Editing a minibinder against an Imm-5-like domain-containing protein

Target sequence: MDEITFELSTNTKQRDLLRWAMDCAYHVLTFYEEEYPNDKRPRAAIEAGGKWLNNEITVSEARSLAFKAHAAAREAKNEQAIFVARSAGHTAATVHVKTHAVHAANYALRVFDYSEKEKEKERIWQYERLLKIIKKTID

Starting binder sequence: MLSKEEMEEIIDELFKELEKAQEEFLEEDKARAAAGEADDDDDEMNAIFDALMKLEDILEELEIKVRR

Predicted structure:
């Protein structure tokens, strides 16, 4: 990610970074689920963020789901699916430590390593998404 | 000098050891939760979890470099 987005993320509180990490991972989730339509481990890790925000699960449960998403990454055969699963795992990990949100966003960007043009579009989308989340919280 | 295949085998073994460590961590995490001990702000458990996650990232980068 660029320096502007990184700096903005370091000044953002954990709950907003979790929402942002979820948005980043959801945005690329289809690259995993088209390849592995019966493996919901990455989706479950992203959903853990929302469940924790709603007090429906514990940090311990979110940690377990993070490791399951990383297990899916270890099993995946193509790099795009690997990076989606890693993004999802770090999304769940943001529940306990906000710095994982940067890793979730970076892995989502790597899904577009095949094209600098598409990667640039995604980087702009991630930045605008973070701004939108922060602006909503301030207001 | 290690071949590409030998390096891939070492990385696979490291991932297996990492998985074992994660399973042991999750057993301890679950046991503390069942005992009614507070685990959300446990600095030790948070630090161990972060280390295990960082190892996933390190091994992923090594695997990519070996394959490419």

Every structure and binding outcome described here is a computational prediction rather than a measurement.

1. The starting design is the first baseline. The edit D39T replaces an aspartate in a binder loop that makes no lasting contact with the target. The variant underperforms in silico by a wide margin and is set aside. T39 only grazes target R63, which does not explain so large a loss. The aspartate may support the shape of the loop in a way that a β-branched threonine cannot.

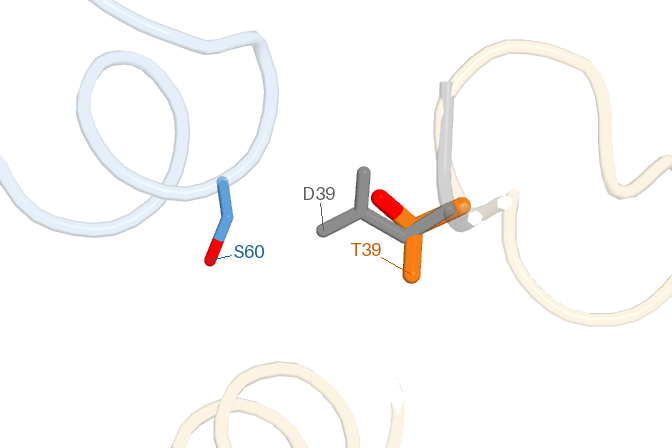
Close-up of D39T with target S60, showing the old side chain in gray, the new one in orange and the target in blue, as in all the close-ups. Each close-up shows one of several predicted models, with close polar atoms joined by dashes; a bond that most other predictions lack is treated as absent in the text.

2. E60Q alters a glutamate in the binder's second helix that rests against target I82 and R86 and forms a salt bridge with R86. The edit is predicted to be helpful, and the variant becomes the baseline. Q60 lies against the same residues and now hydrogen-bonds to R86. Binder E56 already pairs with that arginine, so an amide of similar length may keep the fit while easing the crowding of negative charge.

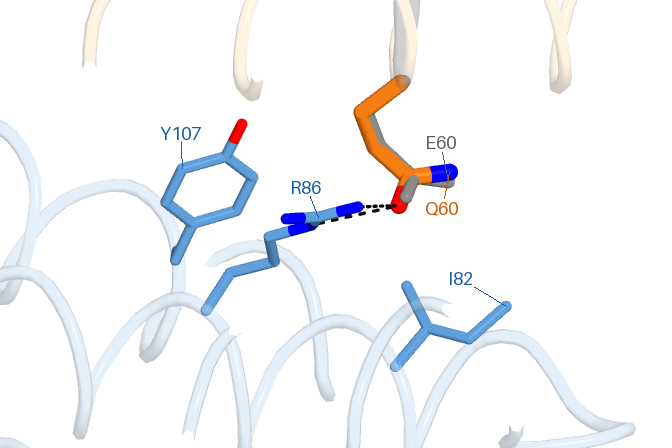
Close-up of E60Q with target I82, R86 and Y107.

3. This variant combines D29T, D50S and M53F. In the first helix, binder D29 hydrogen-bonds to target S60 and forms a salt bridge with target R63. In the second, D50 touches target V97 and hydrogen-bonds to H100, while M53 nestles among target F67, H70, H90 and H100. The variant is predicted to bind worse, and the baseline stays. T29 and S50 retain only faint contact, whereas F53 additionally reaches target A66, G89 and A93. Lost polar bonds or an ill-fitting ring could be responsible, but this comparison cannot separate them.

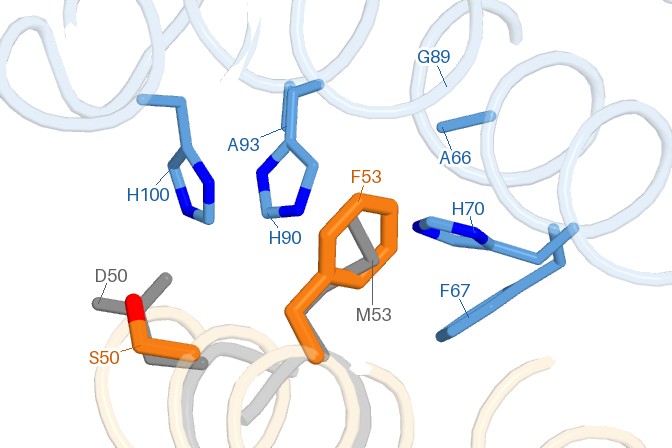
Close-up of M53F and D50S with target A66, F67, H70, G89, H90, A93 and H100.

4. R32M changes a first-helix residue with no persistent target contact, and D40Q changes a loop residue that leans on target V59. The pair is predicted to be harmless but brings no gain, so it is not kept. M32 likewise finds no stable partner, and Q40 still meets V59. That contact with a nonpolar side chain apparently needs no negative charge.

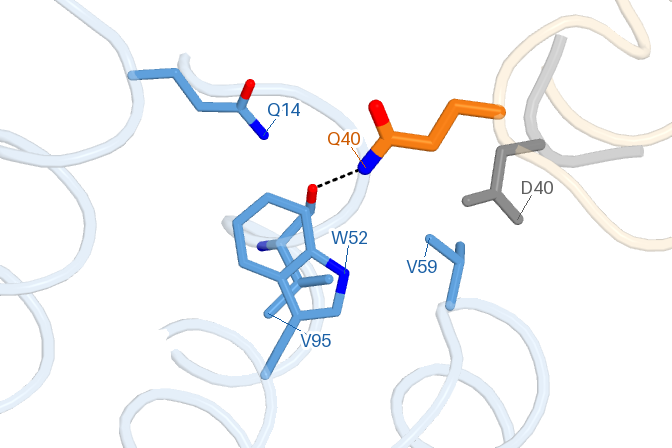
Close-up of D40Q with target Q14, W52, V59 and V95.

5. E19D, D57N and E61D are all conservative edits. Binder E19 and E61 form salt bridges with target R74 and R110, respectively, and binder D57 hydrogen-bonds to target H90 and Y107. Together the edits are predicted to be harmful and are dropped. All of these interactions survive, so the contacts do not account for the result. Shorter acids may reach their arginines less comfortably, or position 57 may benefit from its charge.

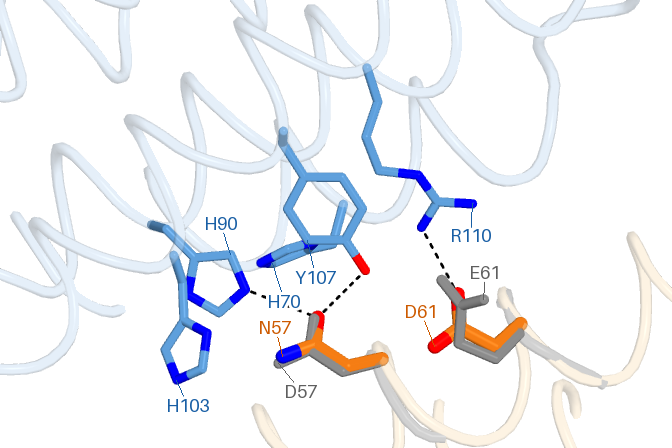
Close-up of D57N and E61D with target H70, H90, H103, Y107 and R110.

6. N46K replaces a second-helix asparagine that hydrogen-bonds to target R63 and touches target H96. The variant performs on a par with the baseline in silico and is not adopted. K46 keeps the H96 contact but loses the hydrogen bond, and binder M53 loses contact with target H90. Meanwhile, the backbone of binder D40 gains a hydrogen bond to H96. These changes may roughly cancel.

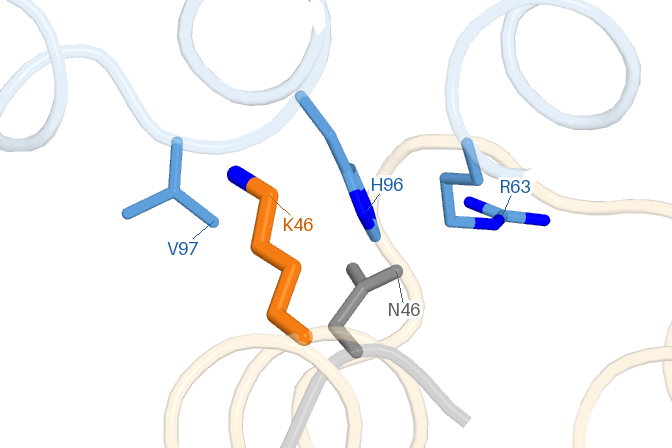
Close-up of N46K with target R63, H96 and V97.

7. Q22L, E56D and Q60M are made together. Binder Q22, in the first helix, lies against target F67. In the second, E56 rests on target H70 and R86 and forms salt bridges with R74 and R86, while Q60 touches target I82 and hydrogen-bonds to R86. The variant underperforms in silico and is discarded. L22 still meets F67, and D56 keeps its salt bridges but trades its packing for a hydrogen bond to H70. M60 spreads onto target F83 and Y107 but cannot bond to R86 as the amide does. Binder E19 and E23 now touch F67 while F25 and F49 leave it, so disturbed aromatic packing may contribute to the loss.

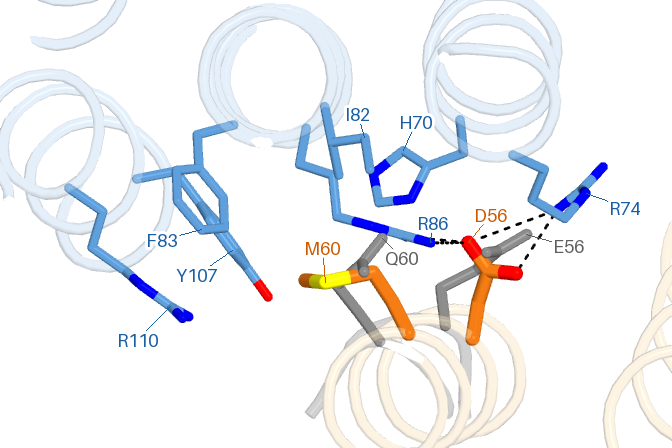
Close-up of Q60M and E56D with target H70, R74, I82, F83, R86, Y107 and R110.

8. Q22S and Q60H replace the binder glutamine beside target F67 and the one beside target I82 and R86. This variant is predicted to bind much worse, leaving the baseline unchanged. S22 still touches F67, and H60 keeps the glutamine's contacts while adding target F83. However, binder E56 no longer lies snugly against R86, and binder R68 loses both its salt bridge with target E79 and its unfavorable proximity to target R110. The rigid histidine may unsettle this end of the helix, or the small serine may cover F67 poorly.

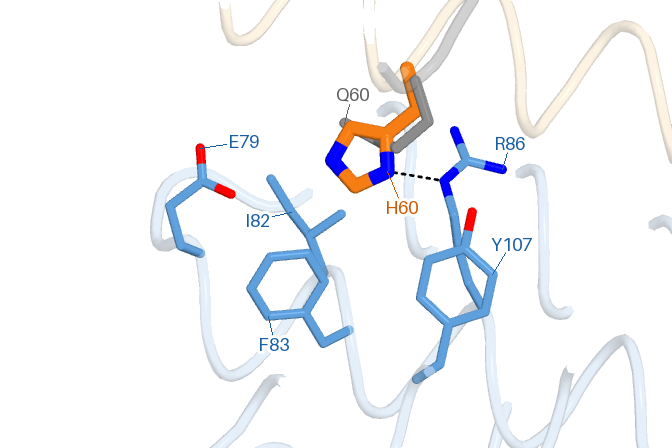
Close-up of Q60H with target E79, I82, F83, R86 and Y107.

9. D40F edits the loop residue next to target V59, and L52I edits a second-helix leucine that contacts target F67. The combination is predicted to be tolerated, with no advantage, and is not carried forward. F40 touches target H96 as well as V59, and I52 stays against F67. Together with variant 4, this suggests that position 40 accepts quite different side chains.

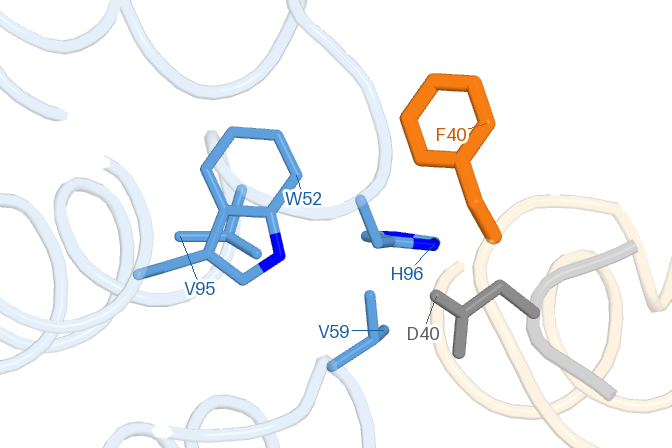
Close-up of D40F with target W52, V59, V95 and H96.

10. M53F is now made alone, replacing the methionine that sits among target F67, H70, H90 and H100. The edit is predicted to be damaging, so methionine stays. F53 again adds target A66, G89 and A93 to its neighbors, and binder E19 settles against target R74. More contact is not necessarily a better fit: a flexible methionine can probably adapt to this ring-lined hollow better than a bulky, rigid phenylalanine. This edit could also explain the result of variant 3.

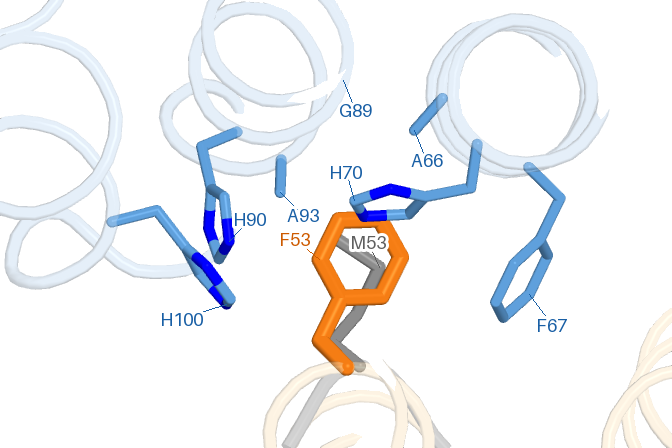
Close-up of M53F with target A66, F67, H70, G89, H90, A93 and H100.

11. D29T returns, paired with D50N. Binder D29 bonds to target S60 and R63, and binder D50 touches target V97 and hydrogen-bonds to H100. The variant outperforms the baseline in silico and takes its place. T29 merely brushes S60 and has no salt bridge, while N50 keeps the hydrogen bond to H100 but loses the V97 contact. The contacts offer no clear reason for the gain, and neither edit is isolated. One possibility is that shedding charge from this acidic binder lowers the cost of displacing water at the interface.

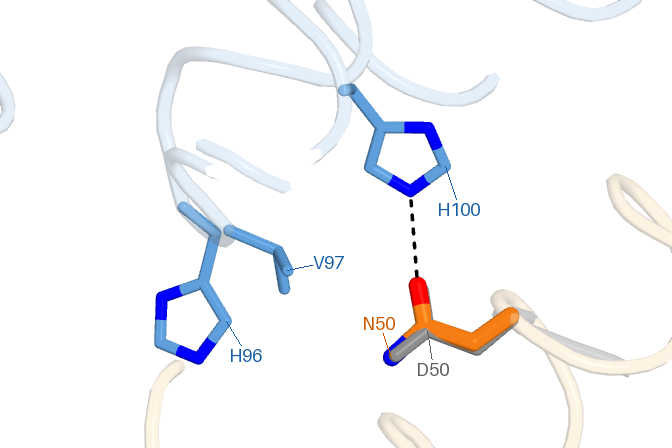
Close-up of D50N with target H96, V97 and H100.

12. This variant carries Q22V, D41K and Q60D. Binder Q22 contacts target F67, the loop residue D41 lightly touches target H96, and Q60 lies against target I82 and R86, hydrogen-bonding to the latter. The set is predicted to be severely damaging and is rejected. No reliable bound arrangement emerges, so the new contacts cannot be described. Valine is a poorer helix former than glutamine, lysine reverses a loop charge, and aspartate is short and charged; any of these could contribute.

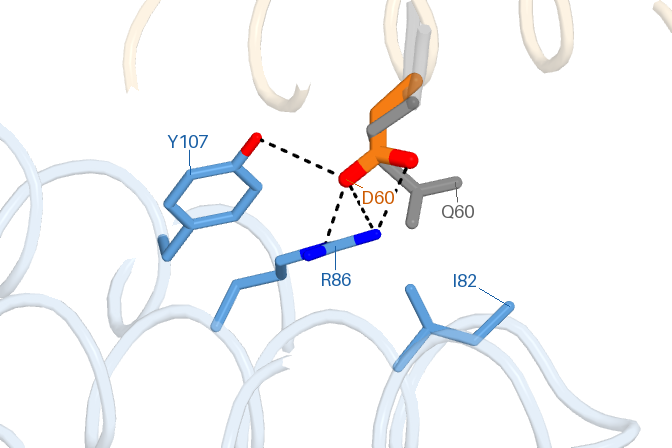
Close-up of Q60D with target I82, R86 and Y107.

13. E63R reverses the charge of a second-helix residue that has no regular partner on the target. The edit is predicted to be harmless without being helpful, and the baseline keeps its glutamate. Binder R63 reaches out to hydrogen-bond with the backbone of target R74. Such a bond at the edge of the interface probably competes with water and adds little by itself.

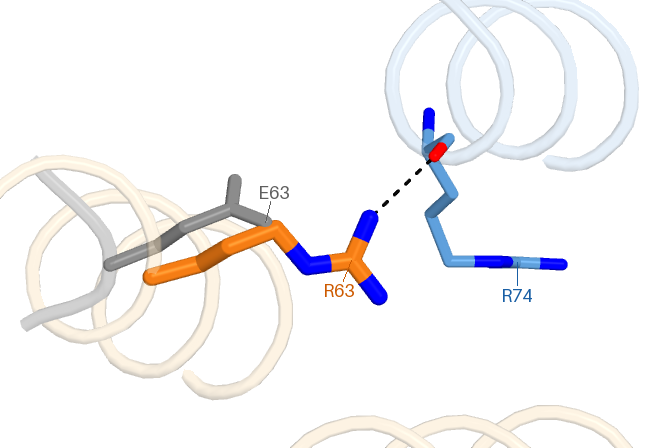
Close-up of E63R with target R74.

14. M45P, E56D and D57E all fall in the second helix. Binder M45 only skims target R63, E56 rests on target H70 and R86 and pairs with R74 and R86, and D57 hydrogen-bonds to target H90 and Y107. The variant is predicted to bind worse and is not retained. P45 remains marginal, D56 keeps the salt bridges but leaves H70, and E57 keeps its hydrogen bonds while also pressing against R86. Farther along, binder Q60 loses its packing with R86, E61 its salt bridge with target R110, and I64 its contact with target F83. The exchanged side-chain lengths, or the proline's constraint on the backbone, may shift the helix.

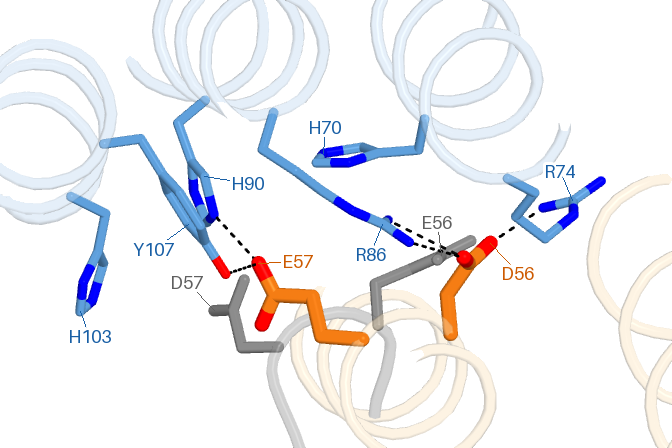
Close-up of D57E and E56D with target H70, R74, R86, H90, H103 and Y107.

15. M53H and E56Y replace the binder methionine amid target F67, H70, H90 and H100 and the glutamate that bridges target R74 and R86. In silico, the variant underperforms heavily, and the baseline stands. H53 keeps the methionine's neighbors, adds target A93 and hydrogen-bonds to H70. Y56 lies against H70 and R86 but forms no salt bridges, and binder Q60 loses its hold on R86, although binder D12 now pairs with R74. Removing the acid between these arginines is a plausible cause, as is placing another rigid ring at position 53.

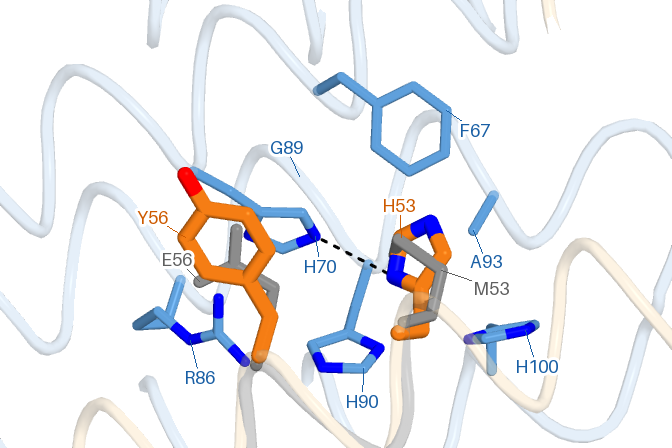
Close-up of M53H and E56Y with target F67, H70, R86, G89, H90, A93 and H100.

16. F25Y, A33E and E63R are combined. Binder F25, in the first helix, lies against target F67, while binder A33 and E63 make no sustained target contact. The combination is predicted to be advantageous and becomes the baseline. Y25 keeps the F67 contact and both rests against and hydrogen-bonds to target R63. E33 grazes target T58 and S60, and binder R63 again bonds to the backbone of target R74. Elsewhere, binder T29 and D41 gain hydrogen bonds to target S60 and H96, respectively, and N50 regains target V97, while N46 loses a hydrogen bond to H96. Since E63R alone makes no difference, the tyrosine's blend of aromatic surface and polar tip is an attractive explanation, but A33E or the combination may matter too.

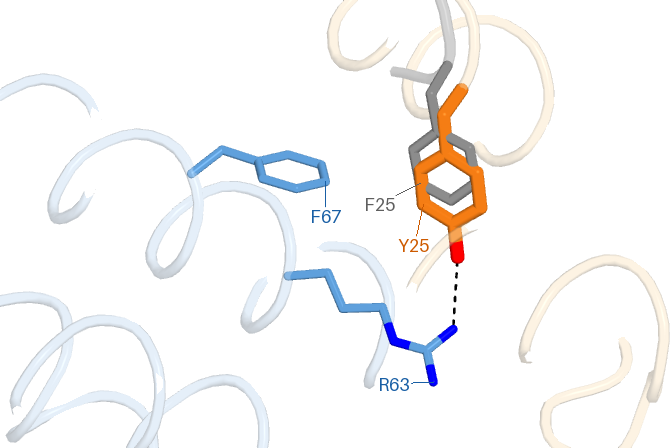
Close-up of F25Y with target R63 and F67.

Variant 16 is the best design overall. It carries F25Y, D29T, A33E, D50N, E60Q and E63R, has a confidently modelled interface, and is predicted to bind much better than the starting design.

Final binder sequence: MLSKEEMEEIIDELFKELEKAQEEYLEETKAREAAGEADDDDDEMNAIFNALMKLEDILQELRIKVRR

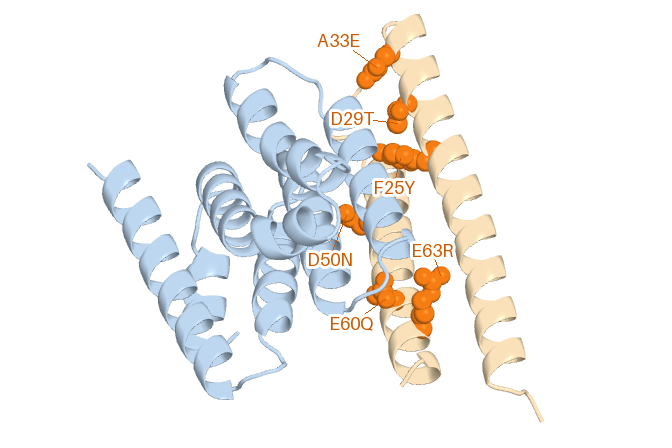
The whole final complex, with the target in pale blue, the binder in pale orange and the side chains that differ from the start as orange spheres.

For this target, the predictions favor a nonpolar core surrounded by well-placed polar groups. Binder Q22, Y25, L26, F49, L52 and M53 cover target F67, and I64 covers target F83. Position 53 favors flexible methionine over the rings tried, and the best design has a tyrosine at 25 that also bonds to target R63.

Around this core, the predictions favor keeping binder E19, E56 and E61 opposite target R74, R86 and R110, and D57 opposite target H90 and Y107, although edits at these positions appear only in combinations. Not every polar site needs an acid: glutamine is preferred to glutamate at binder position 60, and asparagine at 50 with threonine at 29 is preferred to the original aspartates. Binder positions 32, 40, 46 and 63 appear permissive.

The changes to avoid are phenylalanine at binder position 53 and threonine in place of loop residue D39. With less certainty, the predictions also disfavor shortening or removing the acid at 56 and replacing the glutamines at 22 and 60 together. Added contacts alone are a poor guide to predicted binding against this surface.